Interviewer: How does a nanobody grip a surface crowded with acidic side chains, with hydrophobic ones scattered among them? That is the problem at this site on an ArsR family transcriptional regulator from a Candidatus Lokiarchaeota archaeon.

The target sequence is: MQTSRKLARLFSALSDETRIQILKLLDDGELTVNDIRDVIGTSLPAISYQLRILSSADLVKYDKRGRKKFFRISDAHVKKILNQGLIHVGEELMDDDSELEIVA

The starting nanobody is: EVQLVESGGGVVQPGGSLRLSCAASGSVGTIRVMAWYRQAPGKQRELVALITRSGYIISADSVKGRFTISRVNAKDTVYLQMNSLRPEDTALYYCYMIIEQGDDTRSYWGQGTLVTVSS

Folding the sequences together gives this model.
């Protein structure tokens, strides 16, 4: 398979706001399908569908622990792609010491 | 065991402001997501805003520009500053967190704090 076709498939899988949101939720570590569904606010089948698209593009993987699937970003290159995209569009990441708190 | 304690709800006139706070207490692991949801009578619960551990923020379109989520990680506390309140913002507001504990993740909900915007 040609590299350009693989790369096009990767960016096609990234071309969706919900899938980007899922990847950002996973940036900090593993989450279950139920965690992701609860955050995104849609049906379990809809979240499972989005995860299948991400998995087929090798953007996420999962491990089973008992009856739960714990999804994670496939590797550090995926995280770097996301971070470079976020930098390009001007979004900033917050840390523990951020002074973005709105006090009352 | 983790408990979420919300405060800051109340009655306010349209155009007013309120600030909600929610603190996690107990044997708290790593907090992955802090969020606010709301549920108006007869409606489904909806996400208002969330912030991830790395600082990524998602907000509902209906509150963008009016509500601001923030946090103080050292206090395991999340805030929601609600400005320019409208009668349609009237709802029970719930704190929600996903917390990493050992090899597992657990979801926690607060009891809810009522926000009433009277016309």
């Amino acid at each position: 398979m040609q590299t350009s076709r693989k790369l096009a498939r990767l960016f096609s899988a990234l071309s969706d706001e919900t899938r980007i949101q899922i990847l950002k939720l996973l940036d900090d570590g593993e989450l279950t399908v139920n965690d992701i569904r609860d955050v995104i606010g849609t049906s379990l089948p809809a979240i499972s569908y989005q995860l299948r698209i991400l998995s087929s593009a090798d953007l996420v993987k999962y491990d089973k622990r008992g009856r739960k699937k714990f999804f994670r970003i496939s590797d550090a290159h995926v995280k770097k792609i996301l971070n470079q995209g976020l930098i390009h569009v001007g979004e900033e990441l917050m840390d523990d010491d951020s002074e973005l708190e709105i006090v009352a | 065991e983790v408990q979420l304690v919300e405060s800051g709800g109340g009655v306010v006139q349209p155009g007013g402001s309120l600030r909600l706070s929610c603190a996690a207490s107990g044997s708290v692991g790593t907090i992955r997501v802090m969020a606010w949801y709301r549920q108006a009578p007869g409606k489904q619960r909806e996400l208002v805003a969330l912030i991830t551990r790395s600082g990524y923020i998602i907000s509902a379109d209906s509150v963008k520009g009016r509500f601001t989520i923030s946090r103080v990680n050292a206090k395991d506390t999340v805030y929601l500053q609600m400005n320019s309140l409208r009668p349609e913002d009237t709802a029970l507001y719930y704190c929600y967190m996903i917390i990493e504990q050992g090899d597992d993740t657990r979801s926690y909900w607060g009891q809810g704090t009522l926000v009433t915007v009277s016309s």

Designer: Every structure and change in binding I describe is computed, not measured. Numbering runs sequentially along each chain, without an antibody scheme.

Interviewer: Suppose someone swaps in I98Y/R106N in CDR3. Is that an upgrade for binding?

Designer: No, a large predicted downgrade. Binder Ile98 originally rests against target Asp35, while binder Arg106 has no stable contact. The variant yields no reliable pose, so I cannot blame either substitution alone.

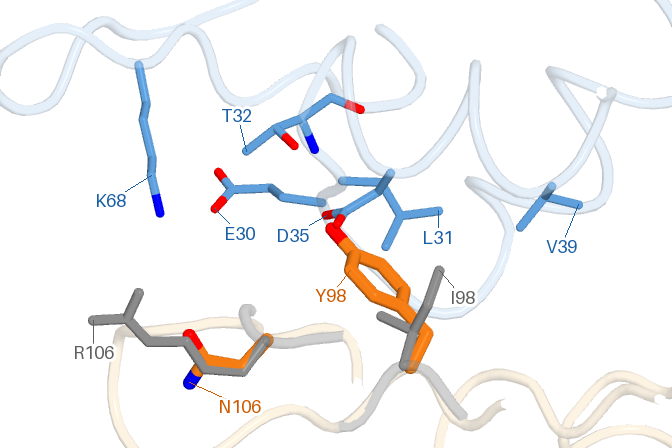
I98Y/R106N is laid onto the earlier pose near target Leu31, Asp35 and Lys68, with old side chains gray, new ones orange and target residues blue. Each close-up shows one of several predicted models, with close polar atoms joined by dashes; the discussion ignores those that don't recur across predictions.

Interviewer: How does V33I in CDR1 change engagement with the target?

Designer: It strengthens predicted engagement. Binder Val33 only grazes target Val39, whereas isoleucine packs against it, the extra carbon probably closing a hydrophobic gap. Although binder Arg53 loses its packing against target Asp28, this becomes the best design so far.

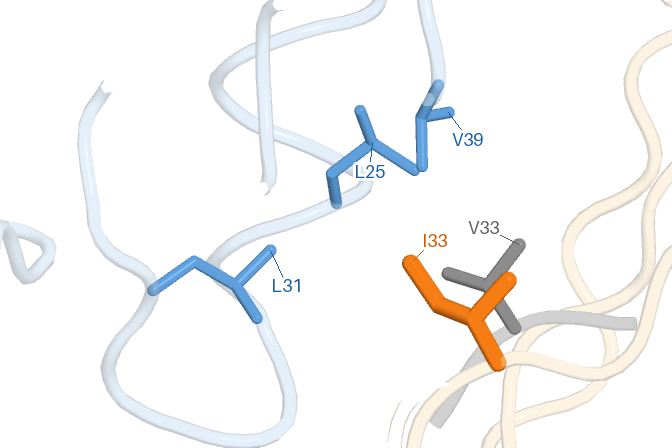
V33I is shown with target Leu25, Leu31 and Val39.

Interviewer: How does D104W in CDR3 alter the interaction?

Designer: The predicted interaction is diminished. Binder Asp104 forms a salt bridge with target Lys68. Tryptophan has no charge to offer and finds no lasting contact, and the pose moves. Aspartate stays.

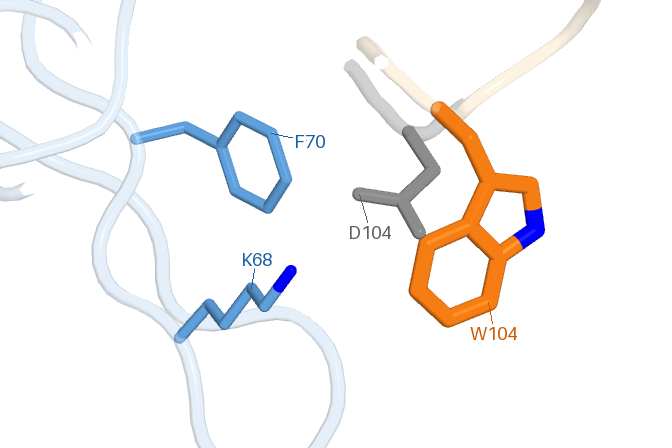
D104W is shown with target Lys68 and Phe70.

Interviewer: Would R32I in CDR1 be an upgrade?

Designer: No, a steep downgrade in the prediction. Binder Arg32 hydrogen-bonds to the backbone of target Leu25, Gly29 and Glu30, and lies against Asp28, Gly29 and Leu31. Isoleucine keeps some packing, but its side chain cannot donate hydrogen bonds. CDR3 also loses its salt bridge to target Lys68 and its hydrogen bond to Asp35.

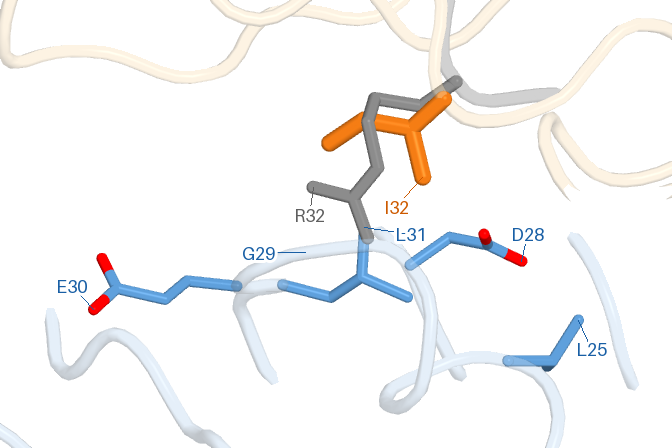
R32I is shown with target Leu25 and the loop from Asp28 to Leu31.

Interviewer: What does R32K do to engagement?

Designer: It sharply weakens predicted engagement. Lysine keeps the charge but retains only the packing against target Gly29 and the bond to the Glu30 backbone. I infer that arginine's broad guanidinium group matters because it can reach several backbone oxygens at once.

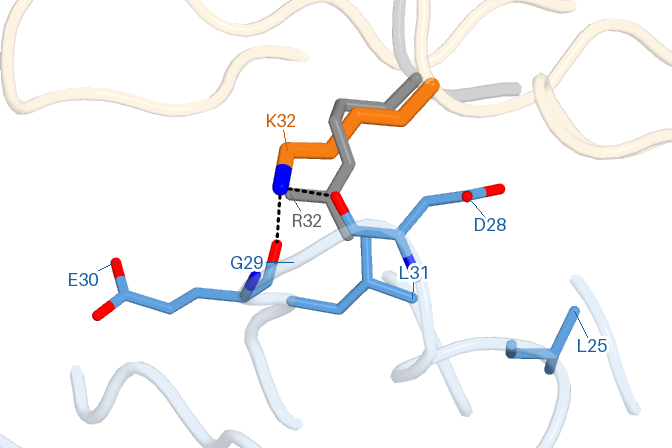
R32K is shown with target Leu25, Gly29 and Glu30.

Interviewer: State how D104N/T105S in CDR3 alters the interaction.

Designer: It is greatly diminished in the model. Neutral asparagine gives up the salt bridge to target Lys68. Binder Thr105 hydrogen-bonds to target Asp35, but serine merely brushes Glu30 as the pose changes. Either loss could be responsible.

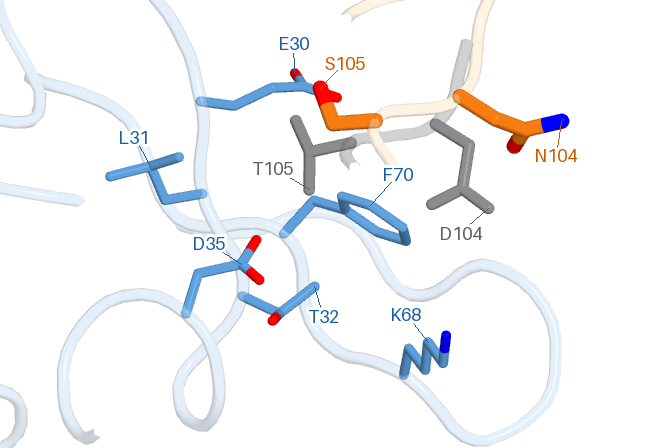
D104N/T105S is shown with target Glu30, Asp35 and Lys68.

Interviewer: Suppose D104E goes in. Is that an upgrade?

Designer: No, a large predicted downgrade. Glutamate is still acidic, yet the bridge to target Lys68 disappears, as does binder Asp103's backbone bond to target Arg65. In this pose, aspartate's shorter length seems to matter along with its charge.

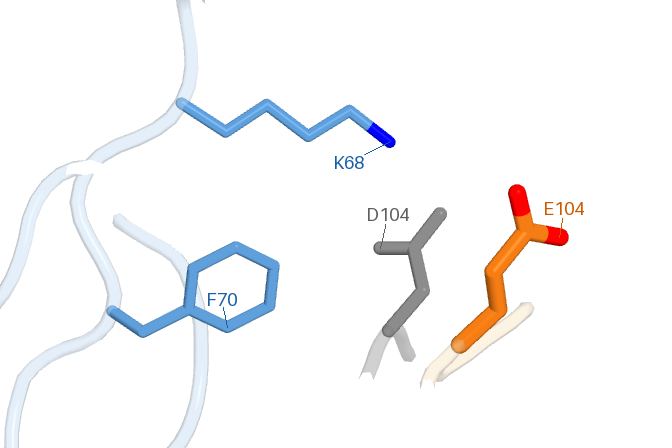
D104E is shown with target Lys68 and Phe70.

Interviewer: How does R32Y/D103G, across CDR1 and CDR3, change engagement?

Designer: It weakens predicted engagement. In an altered pose, binder Tyr32 leans on target Gly29 and Leu31 but makes none of arginine's hydrogen bonds. Binder Gly103 preserves the backbone bond to target Arg65, which needs no side chain. That points toward position 32, though the pair does not isolate it.

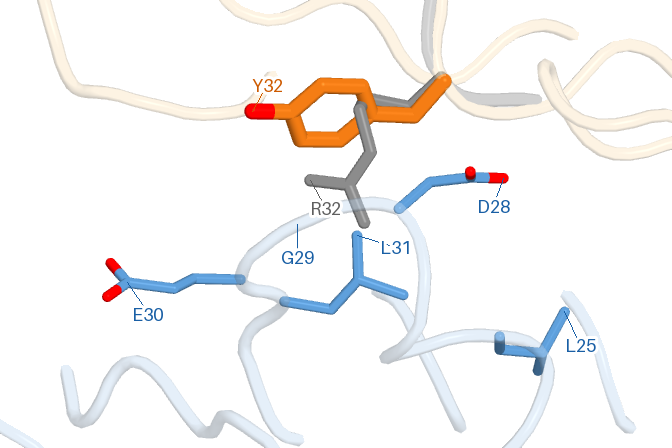
R32Y is shown with target Leu25, Gly29 and Leu31.

Interviewer: And how does R32H/I98H alter the interaction?

Designer: The predicted interaction is much diminished. Binder His32 keeps arginine's packing and its bonds to target Leu25 and Gly29, but misses Glu30. Binder His98 touches target Leu31 as well as Asp35. The pose moves and the bond to target Arg65 goes, but these changes hardly explain so large a drop.

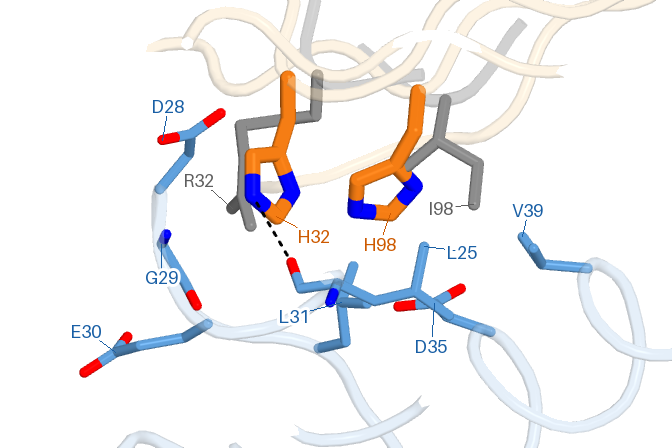
R32H/I98H is shown with target Leu25, Gly29, Glu30, Leu31 and Asp35.

Interviewer: Would Y96F, at the base of CDR3, be an upgrade?

Designer: No, more of a wash in the prediction. Without the hydroxyl, the ring settles against target Asp38 and Val39, which tyrosine only skims. Gains and losses elsewhere may cancel, including a lost bond from binder Arg32 to target Leu25. Tyrosine stays.

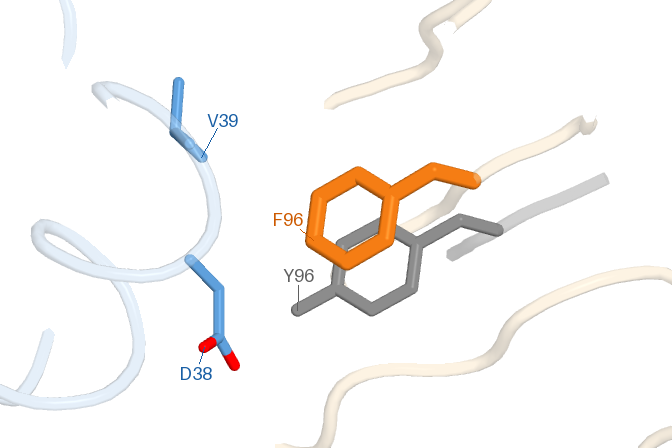
Y96F is shown with target Asp38 and Val39.

Interviewer: How does Y56E in CDR2 change engagement?

Designer: It severely weakens predicted engagement. Binder Tyr56 lies against target Lys24. Glutamate might seem a natural partner for lysine, but no dependable pose emerges. Losing the ring and adding negative charge near an acidic surface could both hurt.

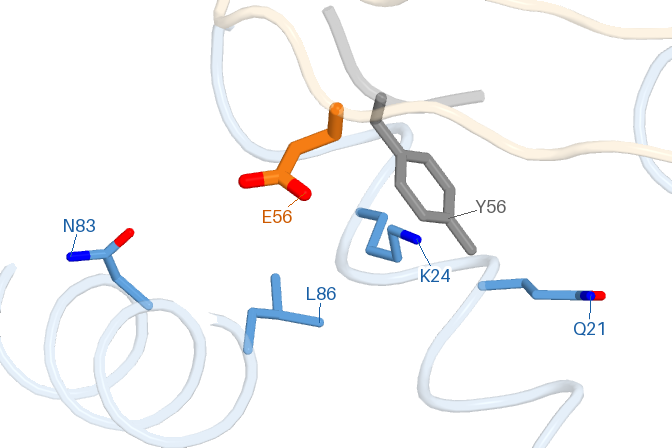
Y56E is shown with target Gln21, Lys24, Asn83 and Leu86.

Interviewer: What does G55W in CDR2 do to the interaction?

Designer: It leaves the predicted interaction essentially unaltered. Binder Gly55 hardly reaches target Ile102, and tryptophan finds no steady partner as the pose adjusts. The bulk seems tolerated but unused, and is not carried forward.

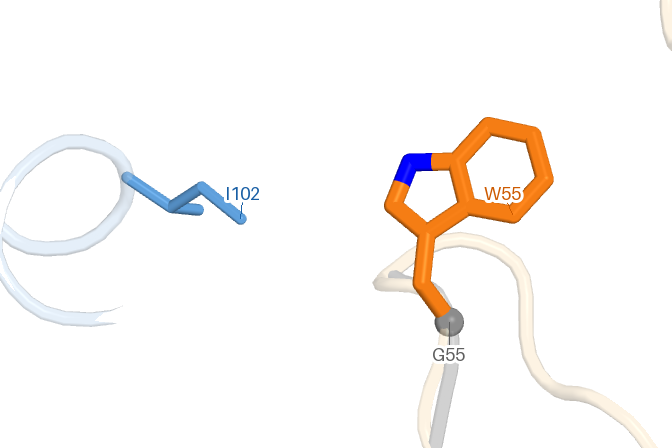
G55W is shown with target Ile102.

Interviewer: Suppose someone swaps in S54W, also in CDR2. An upgrade?

Designer: No, a major predicted downgrade. Binder Ser54 hydrogen-bonds to target Asp28 through both backbone and hydroxyl. With tryptophan there is no trustworthy pose to inspect, but a rigid, bulky ring may fit poorly against this acidic stretch.

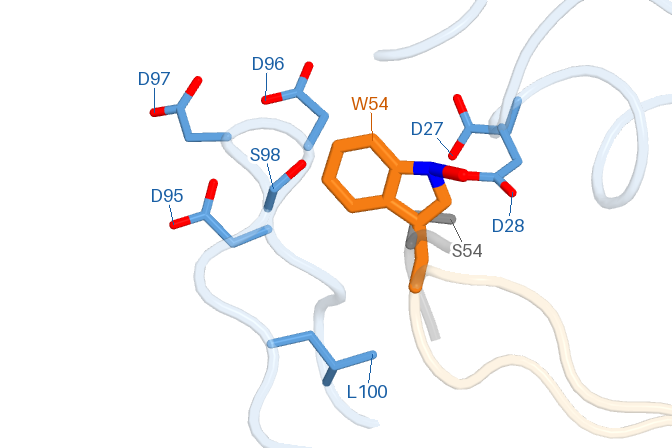
S54W is shown with target Asp27, Asp28 and Asp95 to Ser98.

Interviewer: How does S54K change engagement?

Designer: It strengthens predicted engagement. Lysine gives up the hydroxyl's bond but keeps the backbone bond to target Asp28, adds a salt bridge with Asp27 and packs against Asp28 and Leu93. A flexible chain with a positive tip appears to suit these neighbours. As the pose shifts, binder Arg32 also pairs with target Asp28, and binder Ile33 meets target Leu25. This is now the best design so far.

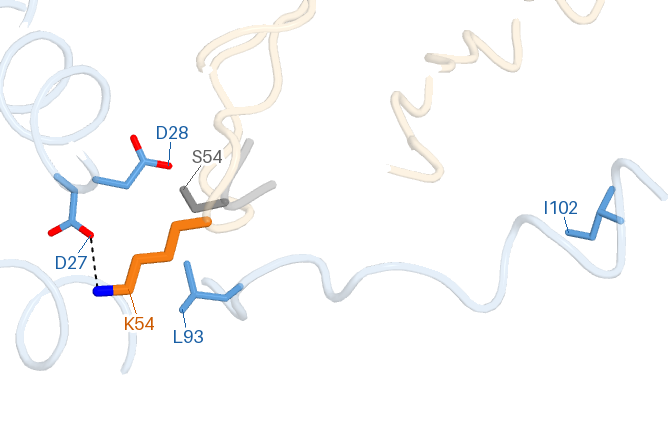
S54K is shown with target Asp27, Asp28 and Leu93.

Interviewer: State how I33T/Y96N alters the interaction.

Designer: It is greatly diminished in the prediction. Binder Thr33 scarcely reaches target Leu25, where isoleucine packs, and binder Asn96 loses tyrosine's light contact with target Asp35, Asp38 and Val39. The pose moves, and binder Arg32 loses its bonds to target Leu25 and Asp28. Smaller polar groups probably cover this patch poorly, though I cannot separate their effects.

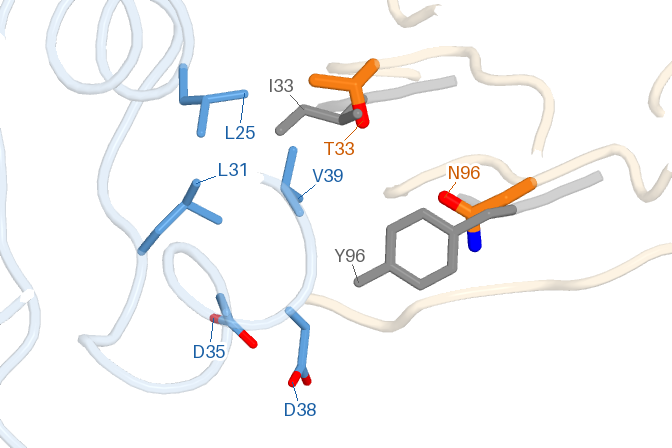
I33T/Y96N is shown with target Leu25, Asp35, Asp38 and Val39.

Interviewer: Would I98K be an upgrade?

Designer: No, it is predicted to be a wash. Binder Ile98 now contacts target Leu31 and Asp35. Lysine gains a salt bridge with Asp35 but lets go of Leu31, and hydrogen bonds to target Leu25, Asp28 and Asp38 vanish elsewhere. The new charge pairing seems only to offset the losses, so isoleucine stays.

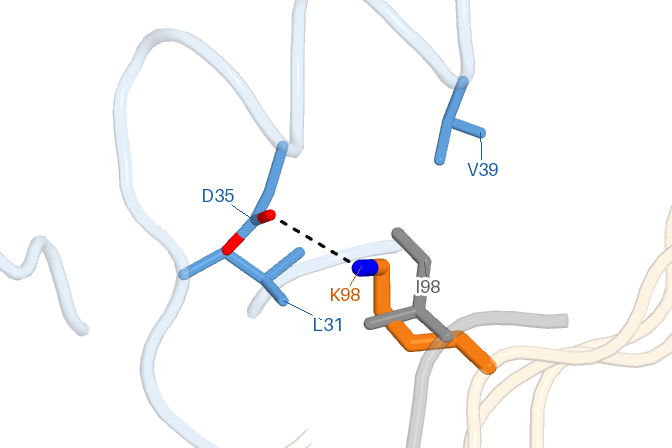
I98K is shown with target Leu31, Asp35 and Val39.

Interviewer: How does Y56W/I57L in CDR2 change engagement?

Designer: It strengthens predicted engagement, and both substitutions are kept. Binder Tyr56 by now sits against target Lys24, Asp27, Leu86 and Leu93 and hydrogen-bonds to Asn83. Tryptophan's larger ring extends that packing to Asn83 and Glu91, and hydrogen-bonds to Asp27 instead. Binder Leu57 keeps isoleucine's contact with target Met94 and backbone bond to Lys24, adding one to Glu91. Broader coverage plausibly helps, but neither substitution earns the credit alone.

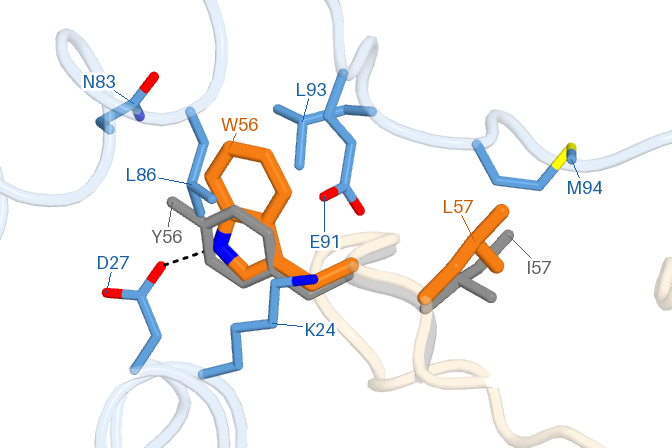
Y56W/I57L is shown with target Lys24, Asp27, Asn83, Leu86, Glu91, Leu93 and Met94.

Interviewer: Which design comes out best overall?

Designer: The one carrying V33I/S54K/Y56W/I57L, which has a confidently modelled interface and is predicted to bind far better than the start.

Its sequence is: EVQLVESGGGVVQPGGSLRLSCAASGSVGTIRIMAWYRQAPGKQRELVALITRKGWLISADSVKGRFTISRVNAKDTVYLQMNSLRPEDTALYYCYMIIEQGDDTRSYWGQGTLVTVSS

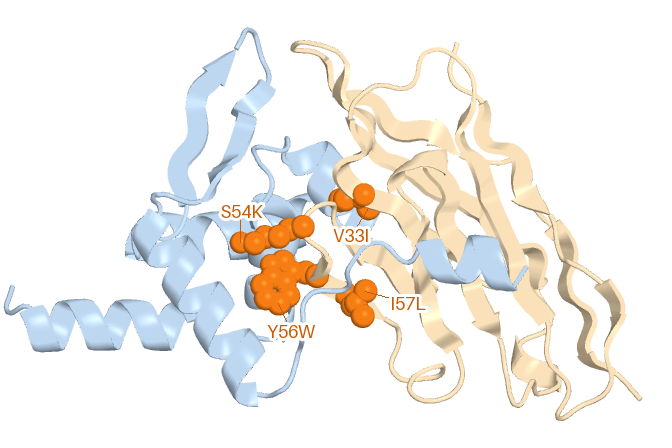
The final complex is shown with the target pale blue, the binder pale orange and the changed side chains as orange spheres.

Interviewer: So what does this target want from a binder?

Designer: The predictions favor arginine at binder position 32, donating hydrogen bonds to the backbone of the target loop around Gly29 and Glu30. They also favor a closely fitted CDR2: lysine at 54 facing target Asp27, and a large aromatic at 56 between target Lys24, Leu86 and Leu93, paired with leucine at 57 against Met94. Binder framework residues, including Tyr37 and Arg71, add hydrogen bonds to the target's backbone.

Isoleucine is favored over valine at binder position 33, and aspartate over its tested replacements at 104, although neither shows a steady contact in the final model. Positions 55, 96 and 98 each tolerate a substitution without predicted gain.

The predictions argue against replacing binder Arg32, putting tryptophan at 54 or an acid at 56, and making 33 and 96 small and polar together. They also warn against trusting charge alone, since lysine does not stand in for arginine at 32, nor glutamate for aspartate at 104.